Substitutions in a Nanobody Against an STAS-like Domain from Veillonella

The target is an STAS-like domain-containing protein from Veillonella, and the chain used here may be only one domain of it. The region considered poses a mixed chemical problem. Greasy side chains (Ile46, Ile48, Ile58, Ile59, Phe61, Phe63) and the aromatic Tyr43 lie among charged ones: the acids Glu53, Asp60 and Asp64, and the base Arg56. A binder must cover the greasy surface without leaving charged groups badly matched.

Target sequence: MPLKQWRNEETVILDFSHAITATHSFLTALLADPIKILGLKSYKQIKIIGANETIRTIIDFVFDTYTN

The binder is a nanobody, a single antibody domain that usually reaches its target through three loops, CDR1, CDR2 and CDR3. Residues are numbered sequentially along each chain, not by an antibody scheme.

Starting nanobody: QVQLVESGGGLVQTGGSLRLSCAASGRTKRIKRMGWFRQAPGKEREFVSSIRWFWGFEFYANSVKGRFTISRDNAKNTVYLQMNSLKAEDTAVYYCAASDKTSLRPWNHNKAKYWGQGTQVTVSS

Predicted structure:
Amino acid sequence: MPLKQWRNEETVILDFSHAITATHSFLTALLADPIKILGLKSYKQIKIIGANETIRTIIDFVFDTYTN
Amino acid sequence: QVQLVESGGGLVQTGGSLRLSCAASGRTKRIKRMGWFRQAPGKEREFVSSIRWFWGFEFYANSVKGRFTISRDNAKNTVYLQMNSLKAEDTAVYYCAASDKTSLRPWNHNKAKYWGQGTQVTVSS
């Protein structure tokens, strides 16, 4: 995702409804830079839907890693 | 600066249900996670469930998955724990907990900053 979109306060929807698994490296590659840029405002601009518990656990770890 | 008040505990038969509530007041905008821990007599306090305040991600201890459901009402700064199919081993004092840190892991009660006084849940046959 382009970093410019994240700074413009537009909402992006990430739909995991069809994902059974995702690796930590994939979710880090997807989310680390947006989370670093947006910090706690990530919840306003990134909408995560349909994530199962495994994916939610990894996203939570990525969020904690990059927002300290 | 954050006060947590639990309610909804009580005595229930095996297989029954209870719904716990935890209302947060004070400087609630700092809260990033809320959850439930429990402590049975003679045992250490253990994680039950938590919810991330912003995305609403839910986490459960393996012992309660499929039986307990955590939810929240952001407008009321309240979390709920719906407890179904209760077993004798669910007997404990249940504590609401909250953290203003992003590093709270679901099963690490040492990171919670705010605690309620607890509500007793007793499951009898």

All structures here, and all gains, losses and ties, are calculated estimates, not measurements. The starting nanobody is the first template, and the model finds no reliable placement for it on the target. Each variant is compared with the current template, which is replaced only when a variant scores above it.

The first variant carries R52W and E58D, both in CDR2. It comes out level with the template in the prediction, so the starting nanobody remains the template. R52W exchanges a positive charge for a large aromatic ring, while E58D keeps the negative charge on a shorter side chain. Neither the old nor the new residues have a trustworthy position against the target, so the contacts cannot explain the tie.

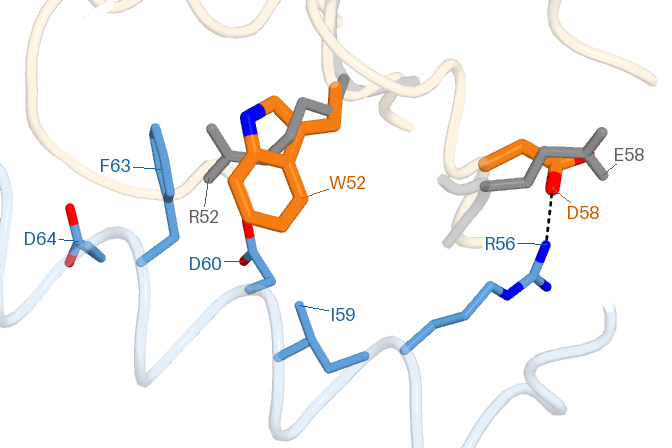
Close-up of R52W and E58D, with the old side chains in gray, the new ones in orange and target residues including Arg56, Asp60 and Asp64 in blue. The close-ups each come from a single predicted structure, whose polar contacts are dashed; the text follows the consensus of the predictions, so the two can differ.

The next variant combines F57Y and E58K in CDR2 with W107V in CDR3. It scores below the template, which is kept. The substitutions add a hydroxyl group to an aromatic ring, reverse a charge, and replace a large ring with a small aliphatic side chain. Again no reliable pose exists before or after, so the loss cannot be traced to a contact or assigned to one of the three.

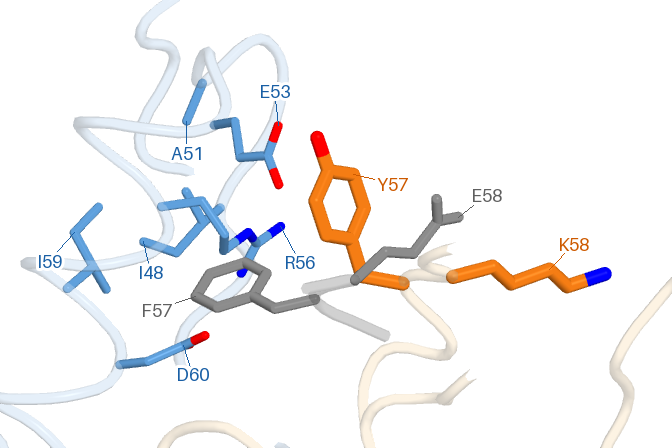
Close-up of F57Y and E58K, with target residues including Ile48, Arg56 and Asp60.

F54G and W55L change two neighboring CDR2 residues. Together they are computed to be favorable, and this variant becomes the template. The model now places the loop: Leu55 packs against target Tyr43 and Phe63, while Gly54 only grazes Tyr43. Replacing two bulky aromatic residues with a small one and a medium-sized aliphatic one may let the loop sit closer to this greasy patch, though the pair was not separated.

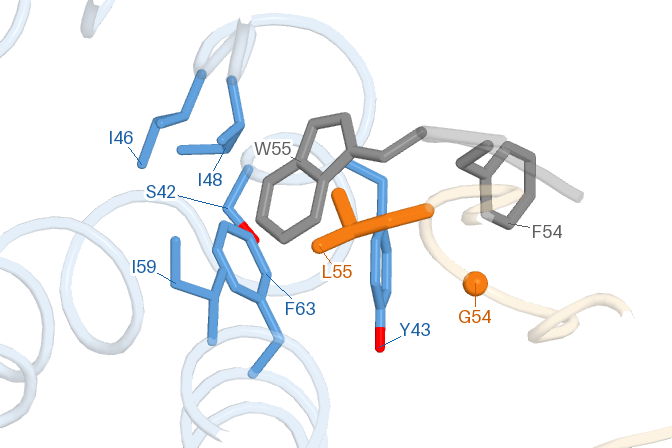
Close-up of W55L and F54G, with target residues including Tyr43, Ile48 and Phe63.

F57Y returns, now on the new template and joined by F59H, also in CDR2. The pair is much less likely to bind, by the model, and the template stands. In the template, Phe57 packs against target Ile48, Arg56 and Ile59, and Phe59 against Glu53, Arg56 and Thr57. With Tyr57 and His59 the reliable pose disappears. Both new side chains are more polar than phenylalanine, which may weaken the packing, but the two effects cannot be told apart.

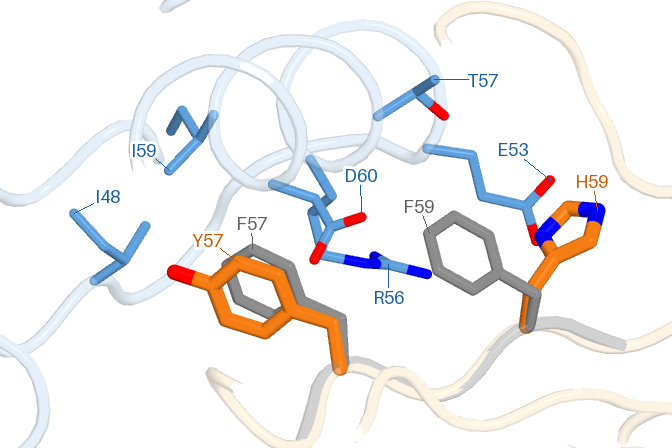
Close-up of F57Y and F59H, with the variant laid onto the earlier design's pose and target residues including Ile48, Glu53 and Arg56.

F59I in CDR2 is paired with L104W in CDR3. The predicted affinity decreases sharply, and neither substitution is carried forward. Phe59 contacts target Glu53, Arg56 and Thr57, while Leu104 packs against His24, Ile58 and Phe61. The variant has no dependable pose. Both new residues are hydrophobic, so greasiness alone does not seem to be enough; size and shape may matter too.

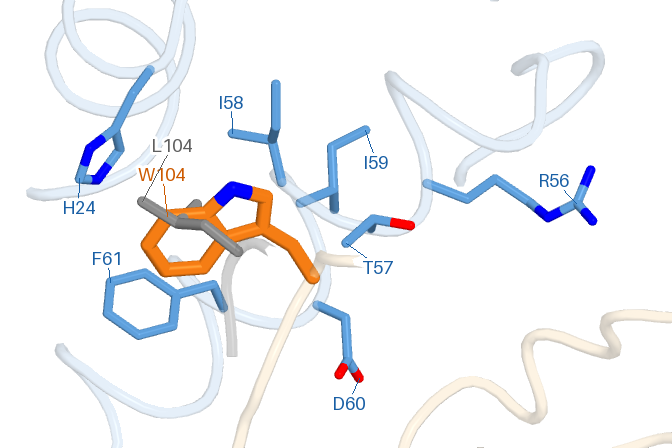
Close-up of L104W, with the variant laid onto the earlier design's pose and target residues including His24, Ile58 and Phe61.

Three substitutions in three loops come next: K32L in CDR1, R52S in CDR2 and T102P in CDR3. This variant scores far above the template and replaces it. Lys32 had a salt bridge with target Asp64, and Arg52 had salt bridges with Asp60 and Asp64. Leu32 still packs against Asp64, and Ser52 hydrogen-bonds to Asp60. Thr102 gave up a hydrogen bond to Asp64, but Pro102 packs against both Phe61 and Asp64. The added greasy contact may help offset the lost charge pairs, yet the gain belongs to the set, not to any one member.

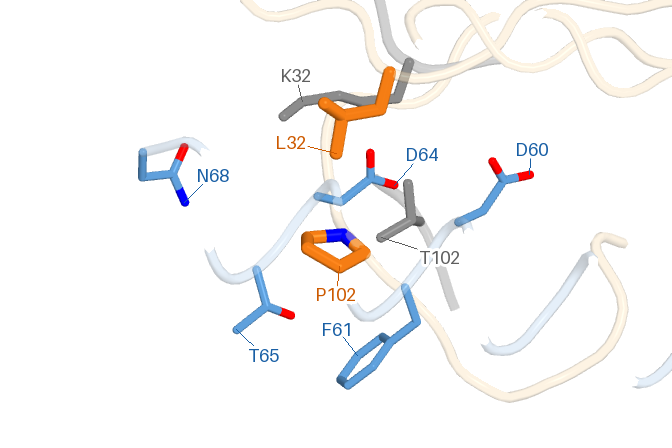
Close-up of T102P and K32L, with target residues including Asp60, Phe61 and Asp64.

K29S in CDR1 and E58T in CDR2 are tested together. The result is about even with the template, which stays in place. Residue 29 has no steady contact with the target as either lysine or serine. At position 58 the hydrogen bond to target Arg56 comes from the nanobody's backbone, and it survives the substitution. That probably explains why changing the side chain matters little here.

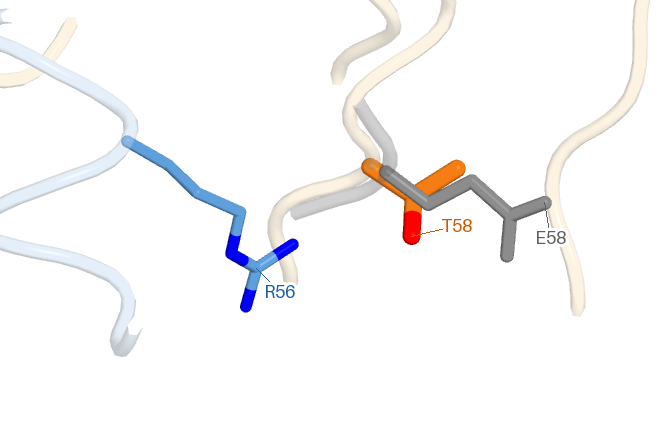
Close-up of E58T, with target residue Arg56.

The next variant joins R30S in CDR1, G54F in CDR2 and P106I in CDR3. It falls far behind in the prediction, and the template is retained. Residues 30 and 106 show no steady contact before or after. Phe54 packs against target Tyr43, where Gly54 only grazed it, and Phe59 keeps a contact with Thr57, but Phe57 loses its contact with Asp60. The bulk of Phe54 may disturb its neighbors, although the three substitutions were not tested apart.

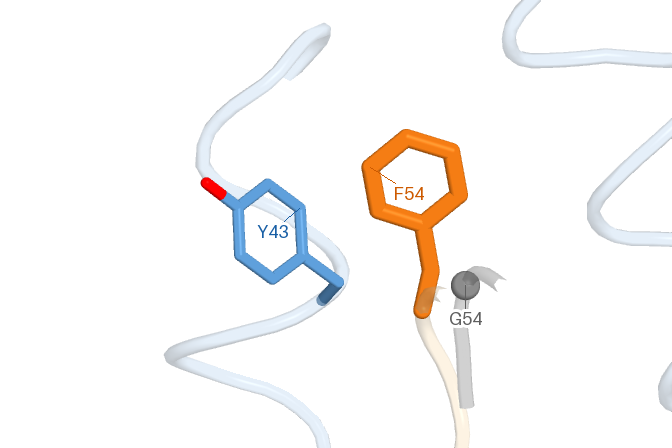
Close-up of G54F, with target residue Tyr43.

L32H in CDR1, F57Y in CDR2 and S103L in CDR3 form another triple. It is computed to be strongly unfavorable, so the template does not change. Leu32 packs against target Asp64, Phe57 against Ile48, Arg56, Ile59 and Asp60, and Ser103 lightly touches Thr57 and Phe61. None of the replacements has a reliable position. The added polarity at 32 and 57 may suit these packed spots poorly, but S103L could contribute as well.

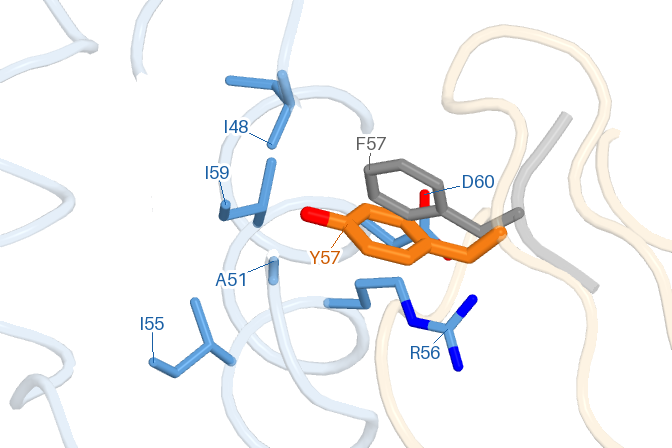
Close-up of F57Y, with the variant laid onto the earlier design's pose and target residues including Ile48, Arg56 and Asp60.

S99L and S103T both fall in CDR3. The variant scores about the same as the template, which is kept. Residue 99 has no steady target contact in either form. Thr103 makes the same light contacts with target Thr57 and Phe61 that Ser103 made. Threonine is only slightly larger than serine and keeps its hydroxyl group, which fits the small effect.

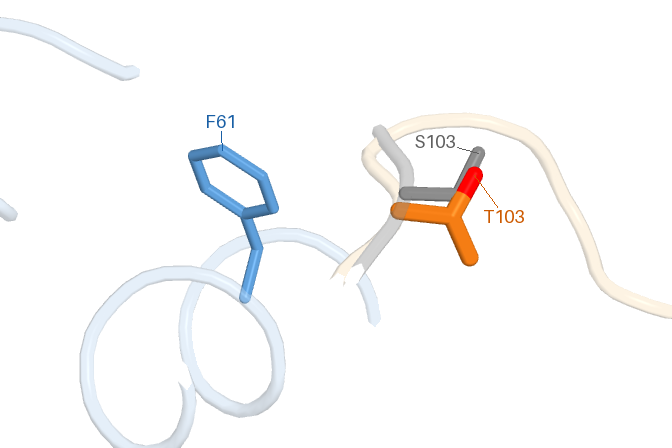
Close-up of S103T, with target residue Phe61.

L32R in CDR1 is combined with F59Y in CDR2. The variant is less likely to bind, by the model, and the template holds. Arg32 still packs against target Asp64 and gains a hydrogen bond to Asn68. Tyr59 packs against Glu53 and Thr57 and hydrogen-bonds through its side chain to the backbone of Arg56 and Thr57, and to Asp60. The polar contacts increase while the score drops. Perhaps they do not repay the cost of stripping water from polar groups, but the contacts alone do not settle it.

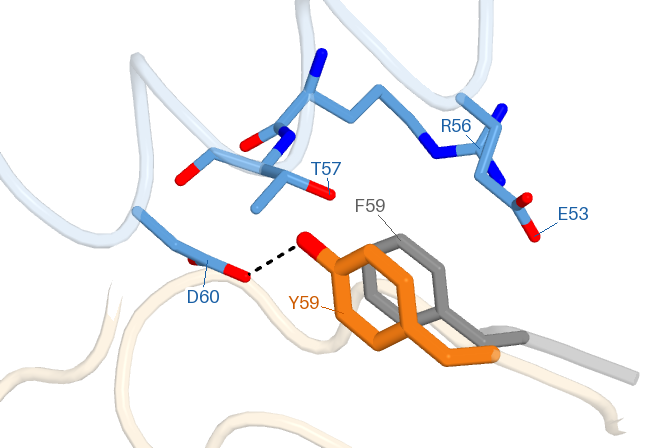
Close-up of F59Y, with target residues Glu53, Arg56, Thr57 and Asp60.

L32N in CDR1 accompanies F57D and E58Q in CDR2. Predicted affinity decreases greatly, and nothing is carried forward. The template's Leu32 packing on target Asp64, its broad Phe57 contacts and the backbone hydrogen bond from Glu58 to Arg56 all lack a reliable counterpart. F57D puts a negative charge where an aromatic ring met Ile48 and Ile59, a likely mismatch, though the shared loss cannot be pinned on it.

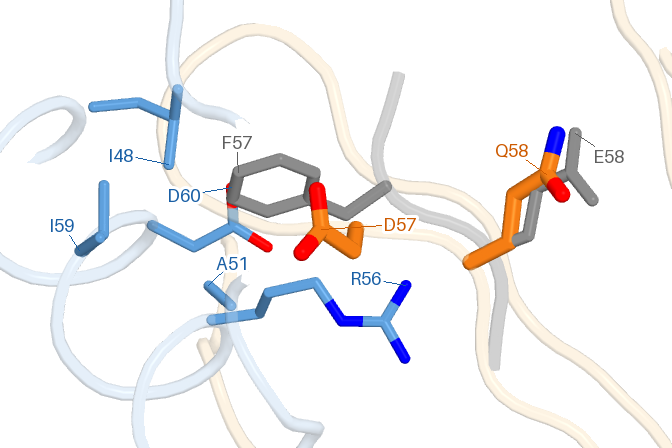
Close-up of F57D and E58Q, with the variant laid onto the earlier design's pose and target residues including Ile48, Arg56 and Ile59.

L55D and F57W both alter CDR2. The pair scores far below the template, which remains. Leu55 packs against target Tyr43 and Phe63, and Phe57 against Ile48, Arg56, Ile59 and Asp60; the variant keeps no dependable pose. A charged aspartate is a poor match for the greasy patch beneath residue 55. Tryptophan is still aromatic but larger than phenylalanine, and its share of the loss is unknown.

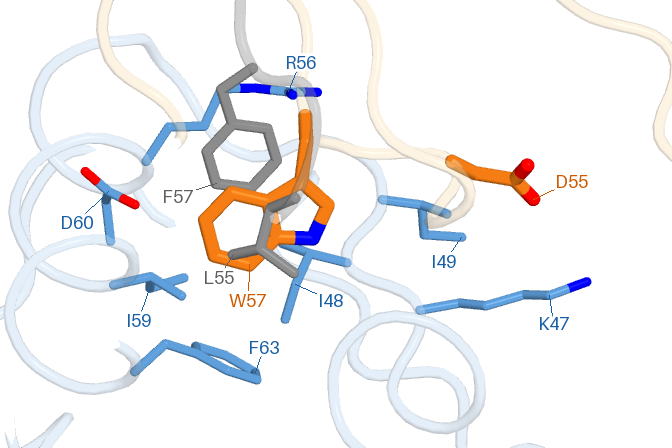
Close-up of F57W and L55D, with target residues including Ile48, Arg56 and Phe63.

S52K and F59W, also in CDR2, come as a pair. They fare much worse than the template in the prediction, so Ser52 and Phe59 stay. Ser52 hydrogen-bonds to target Asp60, and Phe59 packs against Glu53 and Arg56. Neither contact is seen with confidence in the variant. Lysine could in principle pair with nearby acids, but no such bridge is modelled. The larger ring at 59 may fit poorly, though the pair does not isolate it.

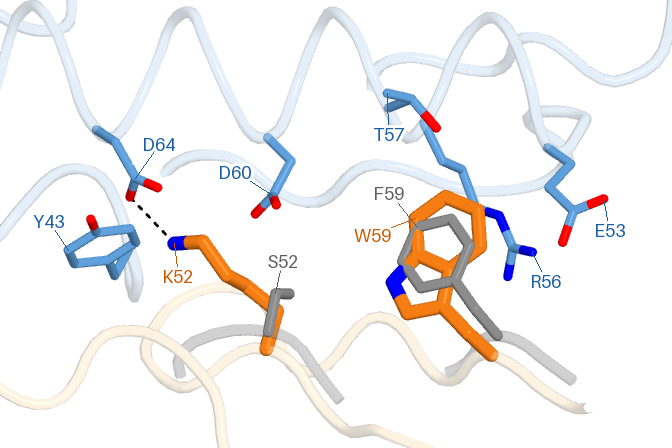
Close-up of F59W and S52K, with target residues including Glu53, Arg56 and Asp60.

S103T appears again in CDR3, this time with A112Y in the same loop. The variant comes out ahead in the prediction and becomes the template. Thr103 repeats the light contacts of Ser103 with target Thr57 and Phe61, and neither Ala112 nor Tyr112 touches the target steadily. Elsewhere, Phe59 and Pro106 now pack against Thr57. Tyr112 may act indirectly, by supporting the loop, but the contacts do not show this.

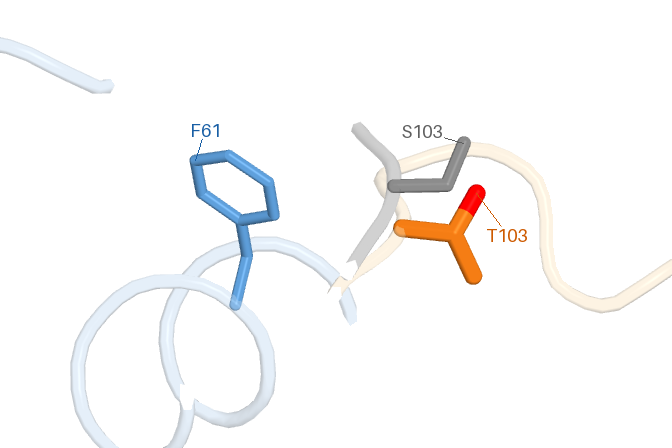
Close-up of S103T, with target residue Phe61.

F59N in CDR2 is joined by T103F in CDR3. This variant is computed to be highly unfavorable, and the template is unchanged. Phe59 packs against target Glu53, Arg56 and Thr57; Asn59 keeps only a hydrogen bond to Glu53. Phe103 lightly touches Phe61 but no longer Thr57. Losing the aromatic surface at 59 plausibly costs packing, while the bulkier residue at 103 gains little in return.

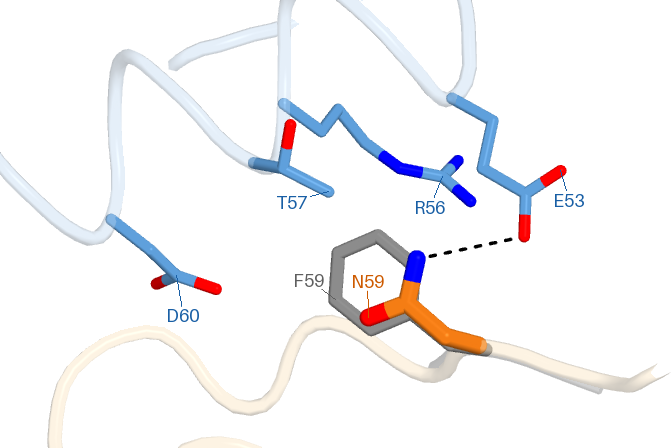
Close-up of F59N, with target residues Glu53, Arg56, Thr57 and Asp60.

L32E in CDR1 and L104I in CDR3 are made together. They score below the template, and Leu32 and Leu104 are kept. Glu32 still packs against target Asp64 but brings one negative charge close to another, a likely penalty. Ile104 keeps the contacts with Ile58 and Phe61 and adds Thr57. Elsewhere, the nanobody's Arg33 forms a salt bridge with Asp64 and its Trp107 packs against Thr57, yet these gains do not rescue the score.

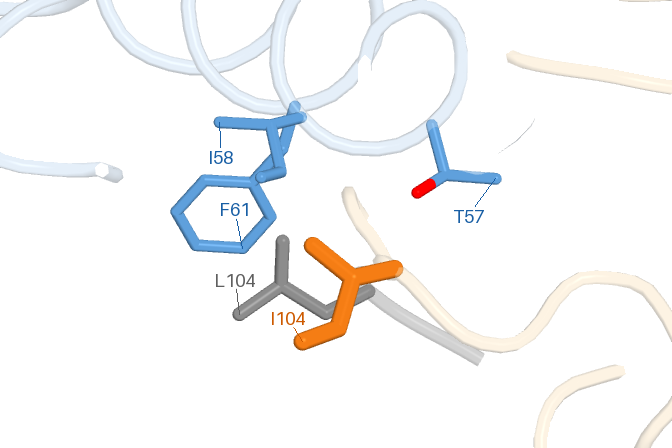
Close-up of L104I, with target residues Thr57, Ile58 and Phe61.

L32H in CDR1 is paired with P102T in CDR3, which restores the threonine found in the starting nanobody. The variant falls far behind the template, which is kept. His32 still packs against target Asp64 and adds a hydrogen bond to it; Thr102 still packs against Phe61 and Asp64; and Leu55 gains a contact with Ile59. On contacts alone this looks no poorer, so they do not explain the large drop.

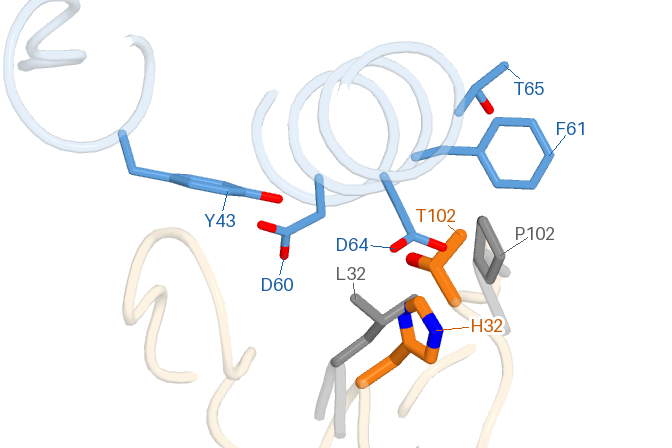
Close-up of P102T and L32H, with target residues including Asp60, Phe61 and Asp64.

The best design overall is therefore the variant that introduced S103T and A112Y. Relative to the starting nanobody it carries K32L, R52S, F54G, W55L, T102P, S103T and A112Y. It scores far above that start, and the model places it on the target with confidence.

Final nanobody: QVQLVESGGGLVQTGGSLRLSCAASGRTKRILRMGWFRQAPGKEREFVSSISWGLGFEFYANSVKGRFTISRDNAKNTVYLQMNSLKAEDTAVYYCAASDKPTLRPWNHNKYKYWGQGTQVTVSS

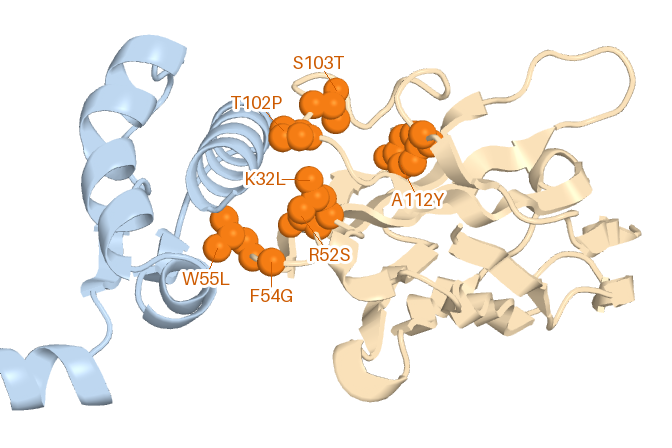
The whole final complex, with the target in pale blue, the nanobody in pale orange and the side chains that differ from the start shown as orange spheres.

What does this target want from a binder? The predictions favor a CDR2 that supplies most of the greasy contact. Position 57 calls for phenylalanine, which covers target Ile48, Arg56, Ile59 and Asp60; tyrosine, tryptophan and aspartate there appear only in variants that lose. Position 59 also favors phenylalanine, against Glu53, Arg56 and Thr57. Isoleucine, histidine, tyrosine, tryptophan and asparagine all accompany losses, though never alone. Leucine suits position 55, facing Tyr43 and Phe63, and a charge there is best avoided. Glycine is favored at 54, where phenylalanine belongs to a losing set.

Around the target's acids, more charge or more hydrogen bonds do not reliably help. Position 32 favors leucine beside Asp64; histidine, arginine, asparagine and glutamate all occur in variants that score lower. Serine at 52, bonded to Asp60, belongs to the best design, although arginine made salt bridges in an earlier template. At 58 the backbone makes the contact with Arg56, so the side chain has some freedom, but not proven freedom: threonine is tolerated, while glutamine occurs in a losing set.

In CDR3, proline at 102 and leucine at 104 cover Phe61, with Asp64 and Ile58 beside it. Tryptophan and isoleucine at 104 both accompany losses. A small residue, serine or threonine, suits 103, and Pro106 adds contact with Thr57. From the framework, Lys65 forms a salt bridge with Glu53, so a well-placed charge pair can still belong to the interface. Since most substitutions were tested in groups, these preferences are best read as predictions to be checked one position at a time.